The target is a class I cytochrome c from Chloroflexota, possibly a single domain of the full protein. The binding site consists mostly of loops, with a few helical residues among them, and it faces helices 1 and 3 of a 94-residue minibinder.

Target sequence: MNRTYTITFACLLTLTLALSACGGGQGAPAANAPVEPLTRTISANGDPAKGQLYFENEGGCLACHSTGTDKLVGPGLAGVMTTAGPVYPEGVNYRGNLPNGQPRTEENIAAWIRSGGQGQIGVMSPHEMSDEDMANLLAYLHTLKRP

Starting binder sequence: DDEDEYDEYEFELTMMRLAREYWKKFMREAKKMKNGEGSVEELERIIEELFEEFEEVKEKVNLENKEEFEEMMERYKRIFESRLERIKRRAENQ

Modelled complex:
């Protein structure tokens, strides 16, 4: 442990700090983008009141999901129909996508609901429903706002 | 009779299908109470039946997965009991 190693170590630390500062905080525009509602396609003519009845009853969604941010079996669904998605538990990261890796669109959310699959939190079972029920359900999910 | 052991995917999916089935049954009974026909006792029986089904699933779960199974059971218990409490409070207003 002599002065040569100390100088070398300090230069490496300085270089890494500069790279982190230069690349990290200001170049992440997706993380700073406003949270927006998803573009309405499937839900465009959906009835949110009918969607709520479906969600609570024959859809069985409340068996696994809260309408707020609390995780039950699955995540809380507040914000699910936004570009940010719902608030996930610590350690769960889908990089802004759905659990199956697809971008957050109404079409992909509808496909995910029908297919189900395994995510980082657990399994979501497949869910068969009519196109009318899906349109109403997604219209209702749009009403679930992040705090 | 150890031929039908469940891995993690299988028991989670089975529990979710059961929970959904019983939730629908539970909510249909709760709606009857608006018409004076349902009862809190029947709601309690529906919950009990679900958890009897979960105990049968548990018998097929691998030893290494039993703790995760129990955590999932507790989550479903909180979901159904929370809804039951909400229904009881509404019934008390009548």
């Amino acid at each position: 442990m002599n002065r040569t190693y100390t100088i070398t170590f300090a230069c490496l630390l300085t270089l890494t700090l500069a790279l982190s500062a230069c690349g990290g905080g200001q170049g992440a525009p997706a993380a700073n983008a406003p949270v927006e509602p998803l573009t309405r396609t499937i839900s465009a003519n959906g009835d949110p009141a009918k969607g709520q009845l479906y969600f609570e009853n024959e859809g069985g969604c409340l068996a696994c999901h809260s309408t707020g941010t609390d995780k039950l079996v699955g995540p809380g669904l507040a914000g699910v129909m936004t570009t940010a998605g719902p608030v996930y538990p610590e350690g769960v990261n889908y990089r802004g996508n759905l659990p199956n890796g697809q971008p957050r669109t109404e079409e992909n959310i509808a496909a995910w609901i029908r297919s189900g699959g395994q995510g980082q939190i657990g399994v979501m079972s497949p869910h068969e429903m009519s196109d009318e029920d899906m349109a109403n359900l997604l219209a209702y999910l749009h009403t679930l706002k992040r705090p | 009779d150890d031929e039908d052991e469940y891995d993690e995917y299988e028991f989670e999916l089975t529990m979710m299908r059961l929970a959904r089935e019983y939730w629908k049954k539970f909510m249909r009974e709760a709606k009857k109470m608006k018409n004076g026909e349902g009862s809190v006792e029947e709601l309690e029986r529906i919950i009990e039946e679900l958890f009897e089904e979960f105990e049968e699933v548990k018998e097929k779960v691998n030893l290494e997965n039993k703790e995760e199974f129990e955590e999932m059971m507790e989550r479903y218990k909180r979901i159904f009991e929370s809804r039951l409490e909400r229904i009881k409070r509404r019934a008390e207003n009548q």

On the target, the site spans a stretch from E56 to C64, a patch from K71 to V73, and a loop running from Q118 to H127. All structures here are computed, and every statement about binding rests on a prediction of the interface, with nothing measured. Replacements always refer to the binder, and the starting design serves as the first lead.

Problem: What happens with R28K, on helix 1?

Solution: R28K is a poorer predicted binder than the starting design. The arginine forms a salt bridge with target E58, whereas the lysine makes no lasting contact with the target. Both are positive, so charge alone does not appear to be enough. Arginine's longer reach and broad guanidinium group probably make the glutamate easier to hold.

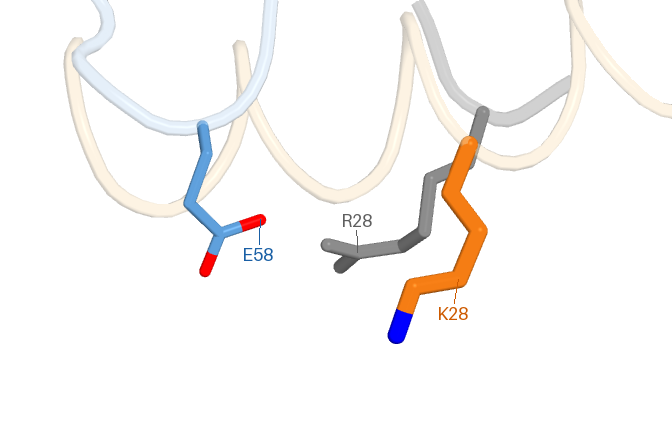
R28K near target E58, with the old side chain in gray, the new one in orange and target residues in blue. In every panel, a dashed line is a polar contact in that particular model; the description keeps to bonds found in a majority of the models.

Problem: How does W23M, also on helix 1, compare with the current lead?

Solution: This replacement is predicted to destabilize the complex greatly. The tryptophan donates a hydrogen bond to the backbone of target E56 and lies against G60, L62 and A63. With methionine, the binder cannot be placed reliably, so its new contacts are unknown. Methionine is hydrophobic too, but it has neither the flat ring nor the NH donor, and losing both is a plausible cause.

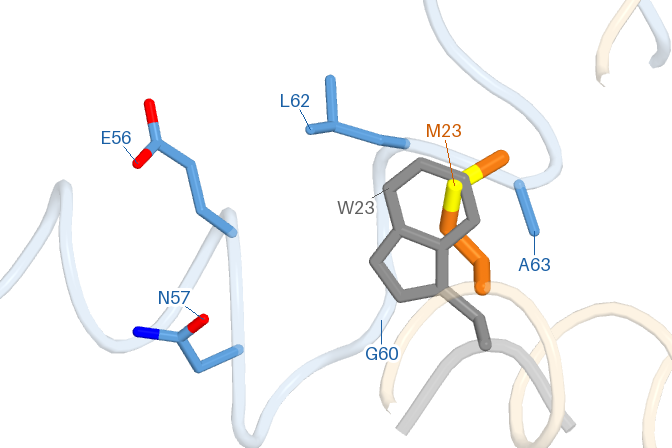
W23M with target E56, N57, G60, L62 and A63.

Problem: What is the effect of R20G, about one helical turn away?

Solution: By the model, the variant is far less likely to bind. Binder R20 hydrogen-bonds to target S125 and the backbone of P126, and rests against H127. No dependable arrangement of the complex emerges with glycine, which removes the side chain without supplying any substitute contact and may also loosen helix 1.

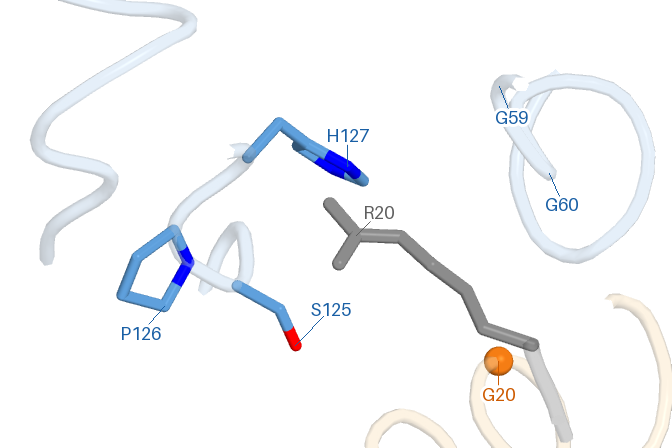
R20G with target G59, G60, S125, P126 and H127.

Problem: How does L13H+R20L+R28Y fare, with all its replacements on helix 1?

Solution: It is a much poorer predicted binder, and its position on the target is uncertain. In the current lead, L13 sits against target V123 and S125, R20 bonds to S125 and P126, and R28 pairs with E58. The variant makes a hydrophobic contact residue more polar and removes both arginines. Any of these could matter, and their shares cannot be separated.

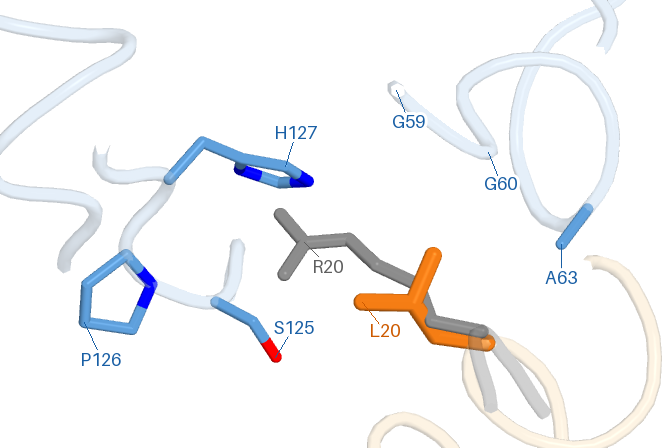
R20L with target G59, G60, A63, S125, P126 and H127.

Problem: What comes of M16T+M27W on helix 1, together with R75Q on helix 3?

Solution: The combination is predicted to destabilize the complex. Binder M16 lies along target V123, M124 and S125, while the shorter threonine only grazes C64, V123 and S125. The other replacements look helpful locally. M27 just brushes target E56 and N57, but W27 leans on N57 and hydrogen-bonds to it. Q75 ends the close approach of R75 to the similarly charged target K71 and settles against L72 and V73. The thinner contact at position 16 may outweigh these gains, though no replacement is tested separately.

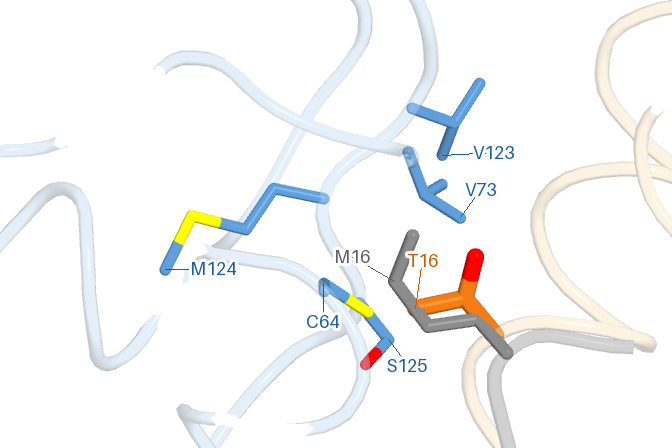
M16T with target C64, V73, V123, M124 and S125.

Problem: What does M16Y do by itself?

Solution: The tyrosine variant is much less likely to bind, according to the model. Where methionine fits along target V123 to S125, tyrosine yields no trustworthy structure of the complex. Its rigid ring may be too bulky for a space that a flexible chain can adapt to.

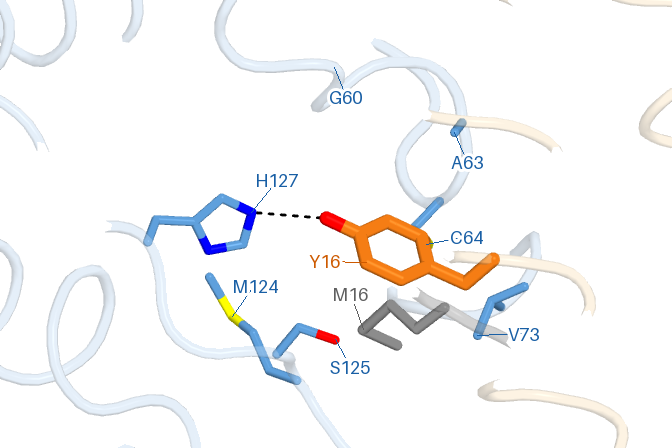
M16Y with target G60, A63, C64, V73, M124, S125 and H127.

Problem: How does the complex respond to R83E, on helix 3?

Solution: A large destabilization is predicted. Binder R83 has only a glancing contact with target L62, yet with glutamate the model finds no convincing placement. That contact does not explain so large an effect. One possibility is that the reversed charge is unwelcome near a stretch of the target that carries E56 and E58.

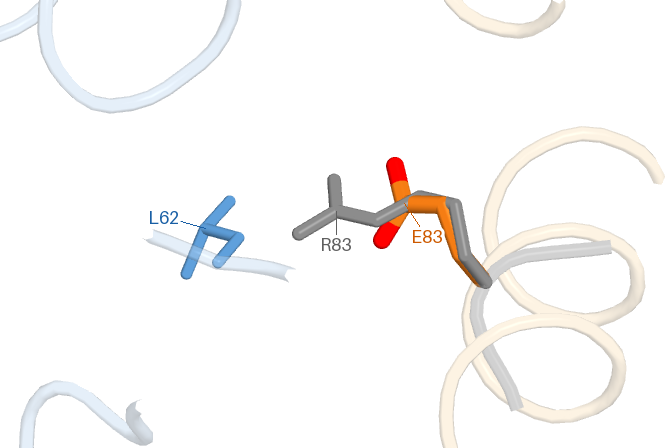
R83E beside target L62.

Problem: What about the same charge reversal on helix 1, R20E?

Solution: This is a far poorer predicted binder than the current lead, with no reliable docked structure. Glutamate cannot donate the hydrogen bond that arginine offers to the backbone of target P126, and it may not reach S125 and H127 in the same way. Its negative charge would also face backbone carbonyl oxygens, which probably adds to the cost.

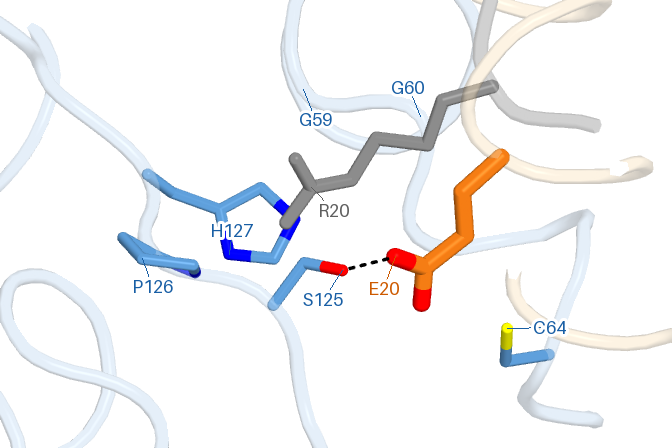
R20E with target G59, G60, C64, S125, P126 and H127.

Problem: Where does M16N stand against the current lead?

Solution: M16N is predicted to stabilize the complex greatly, and it becomes the current lead. Methionine's packing along target V123, M124 and S125 gives way to a hydrogen bond from asparagine to the V123 backbone. Binder E12 also gains close contact with V123. The position seems to suit a compact side chain that can satisfy the loop's backbone. Threonine is small and polar as well, but makes no such bond in its variant, so the shape of the amide probably matters.

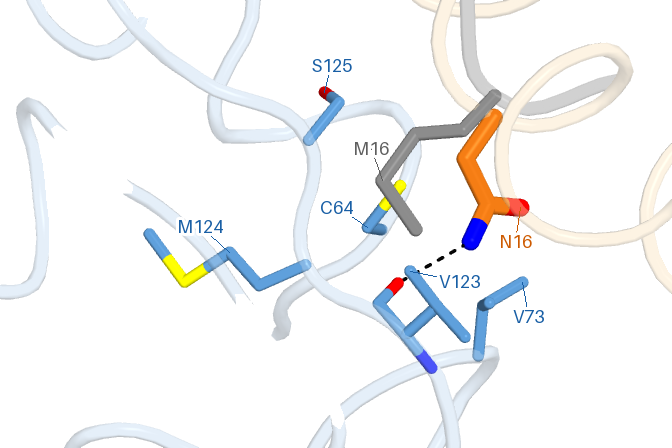
M16N with target C64, V73, V123, M124 and S125.

Problem: With N16 in place, what follows from E12K+R20K+W23Q?

Solution: The model rates this variant far less likely to bind. K12 still touches target V123 but loses the backbone hydrogen bond made by E12. K20 stays against G60 and H127 and bonds to H127, giving up arginine's bonds to S125 and P126 and its contact with G59. Q23 keeps L62 and A63 but loses G60 and the bond to the E56 backbone.

Elsewhere, binder K24 and R83 gain bonds to the backbones of target E58 and L62, respectively, while binder Y76 parts from target C64. Losing the tryptophan is a reasonable suspect given W23M, but this variant cannot single it out.

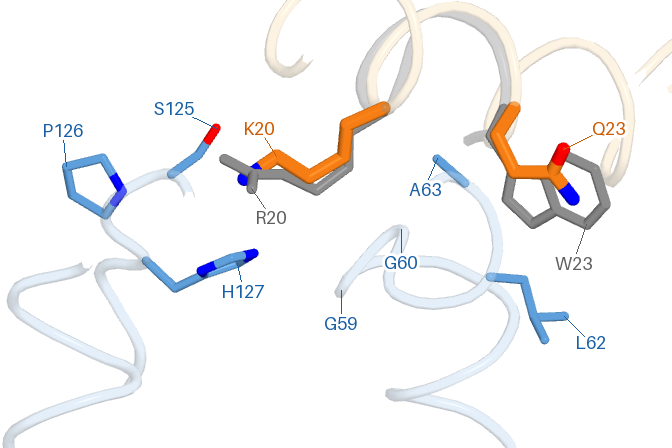
R20K+W23Q with target G59, G60, L62, A63, S125, P126 and H127.

Problem: What results from E12Q alone, on helix 1?

Solution: It is a better predicted binder and takes over as the current lead, carrying N16 with it. Glutamate and glutamine both lie against target V123 and hydrogen-bond to its backbone, so the contacts do not account for the gain. A neutral amide may be easier to bury beside a valine than a charged carboxylate, and it can both donate and accept hydrogen bonds.

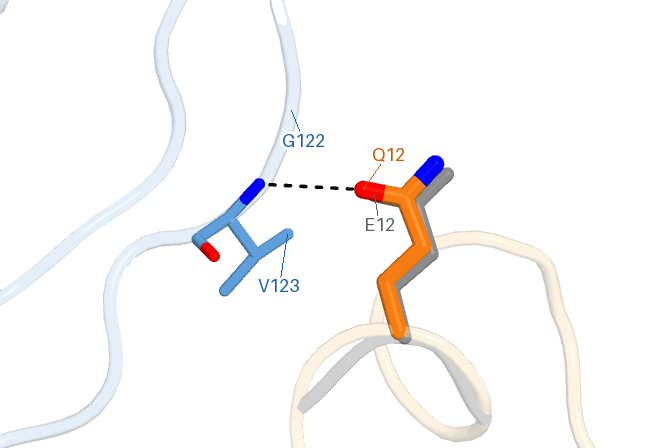
E12Q with target G122 and V123.

Problem: How does W23R perform in this lead?

Solution: The replacement is predicted to destabilize the complex severely, leaving the binder's placement unresolved. Arginine could in principle donate a hydrogen bond to the backbone of target E56, but its charged, flexible chain is a poor imitation of a ring spread over G60, L62 and A63. Taken with W23M, this suggests that neither hydrophobicity nor a donor suffices alone.

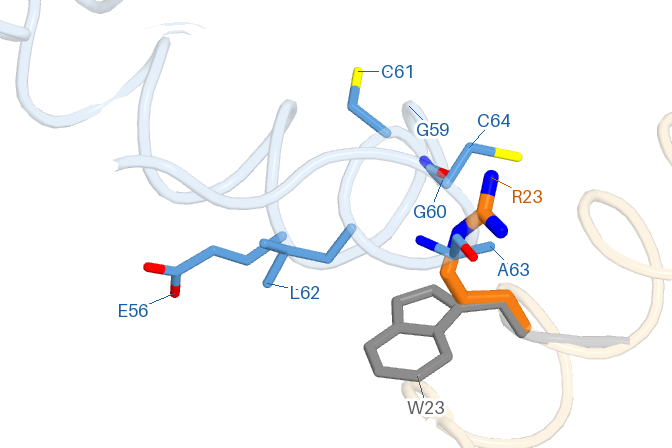
W23R, laid onto the earlier design's pose, with target E56, G59, G60, C61, L62, A63 and C64.

Problem: What does E48K, on helix 2, do to predicted binding?

Solution: The variant is about as likely to bind as the current lead, by the model, and is not kept. Neither glutamate nor lysine has a persistent contact with the target here, which probably explains why the charge can be reversed with so little effect.

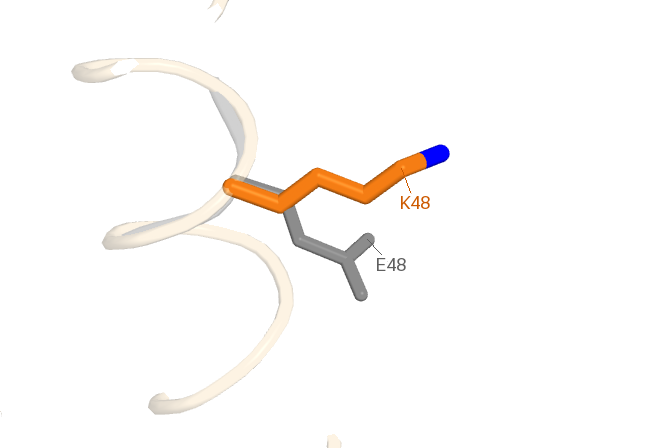
E48K, with no target residue near enough to be drawn.

Problem: What is the outcome of Y9F on helix 1, combined with Y76I+I79L on helix 3?

Solution: Together they give a much poorer predicted binder. F9 preserves tyrosine's contacts with target Q118 and V123. On helix 3, however, Y76 rests on target C64 and V73, whereas I76 loses its hold on the target. L79 keeps isoleucine's contact with A63 but drops L72. The lost packing points toward helix 3, although the replacements are not tested individually.

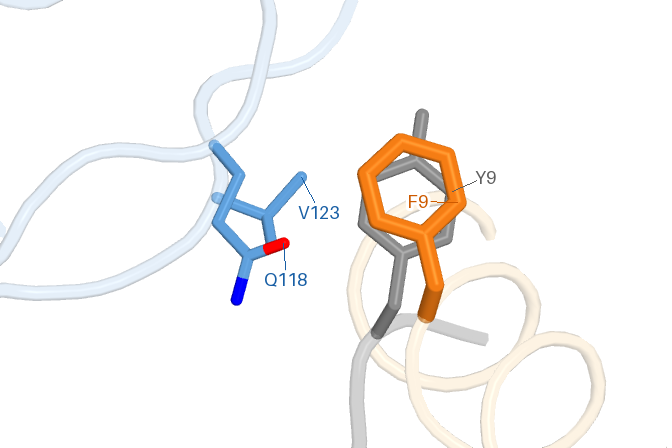
Y9F with target Q118 and V123.

Problem: And what does Y76W do on its own?

Solution: By the model, binding becomes far less likely. Tryptophan retains tyrosine's contacts with target C64 and V73 and adds A63, but other contacts disappear. Binder I79 loses target A63, binder W23 loses G60, and binder M27 loses N57. The larger ring appears to crowd its neighbor and shift the fit of helix 1, so a local gain can come at the expense of the wider interface.

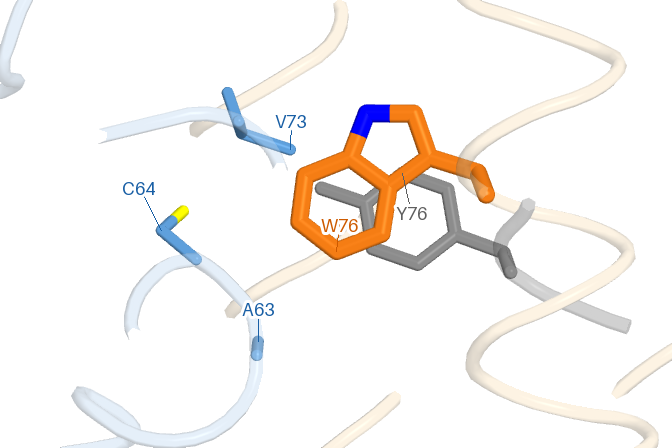
Y76W with target A63, C64 and V73.

Problem: How does F11W+R17N+R20I, on helix 1, compare with the current lead?

Solution: This variant is predicted to stabilize the complex, and all its replacements are kept. Position 11 stays out of regular contact with the target. R17 only skims target S125, while N17 hydrogen-bonds to it. In the preceding lead, R20 bonds to the G59 backbone and H127 and lies against G60 and H127, whereas I20 just brushes G60, A63, S125 and H127. Binder M72 also gains contact with target V73.

Arginine at position 20 is therefore dispensable in this setting, despite the earlier results. Perhaps N17, along with Q12 and N16, secures the loop well enough to make up for it, but no single replacement can be credited.

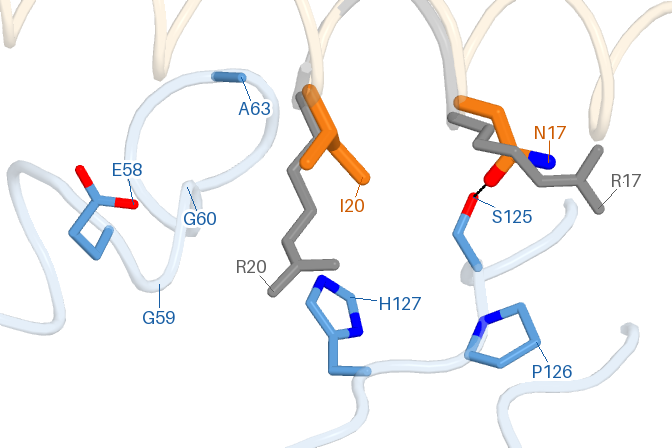
R17N+R20I with target E58, G59, G60, A63, S125, P126 and H127.

The best design overall is F11W+E12Q+M16N+R17N+R20I. It is a far better predicted binder than the starting design, and its interface is modelled with confidence.

Final binder sequence: DDEDEYDEYEWQLTMNNLAIEYWKKFMREAKKMKNGEGSVEELERIIEELFEEFEEVKEKVNLENKEEFEEMMERYKRIFESRLERIKRRAENQ

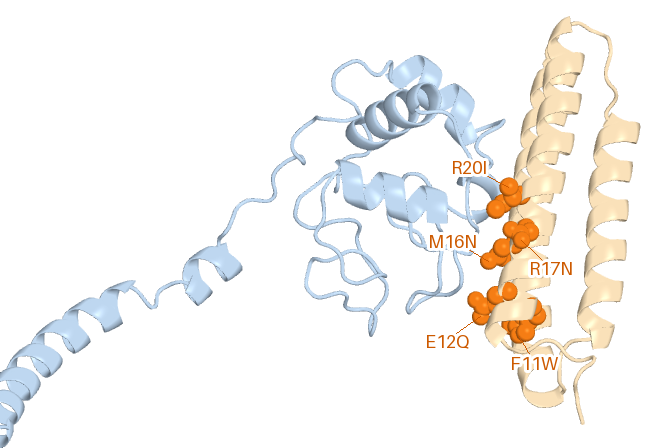
The whole final complex, with the target in pale blue, the binder in pale orange and the side chains that differ from the start as orange spheres.

For this target, the predictions favor neutral amides along the loop from V123 to S125. Binder Q12 and N16 bond to the backbone of target V123, and N17 bonds to S125, with Y9 and L13 supplying the packing around them. Further along helix 1, they favor tryptophan at position 23, covering target G60, L62 and A63 while bonding to the E56 backbone, and arginine at position 28 to pair with E58. On helix 3, the preferred arrangement has Y76 against target C64 and V73, and I79 against A63 and L72, supported by M72.

The predictions argue against a bulky ring at position 16, replacing W23, shortening R28 to lysine, enlarging Y76 and putting glutamate at position 83. Position 20 depends on its surroundings: glycine and glutamate fare badly in the starting design, while isoleucine is accommodated in the design that also carries W11, Q12, N16 and N17.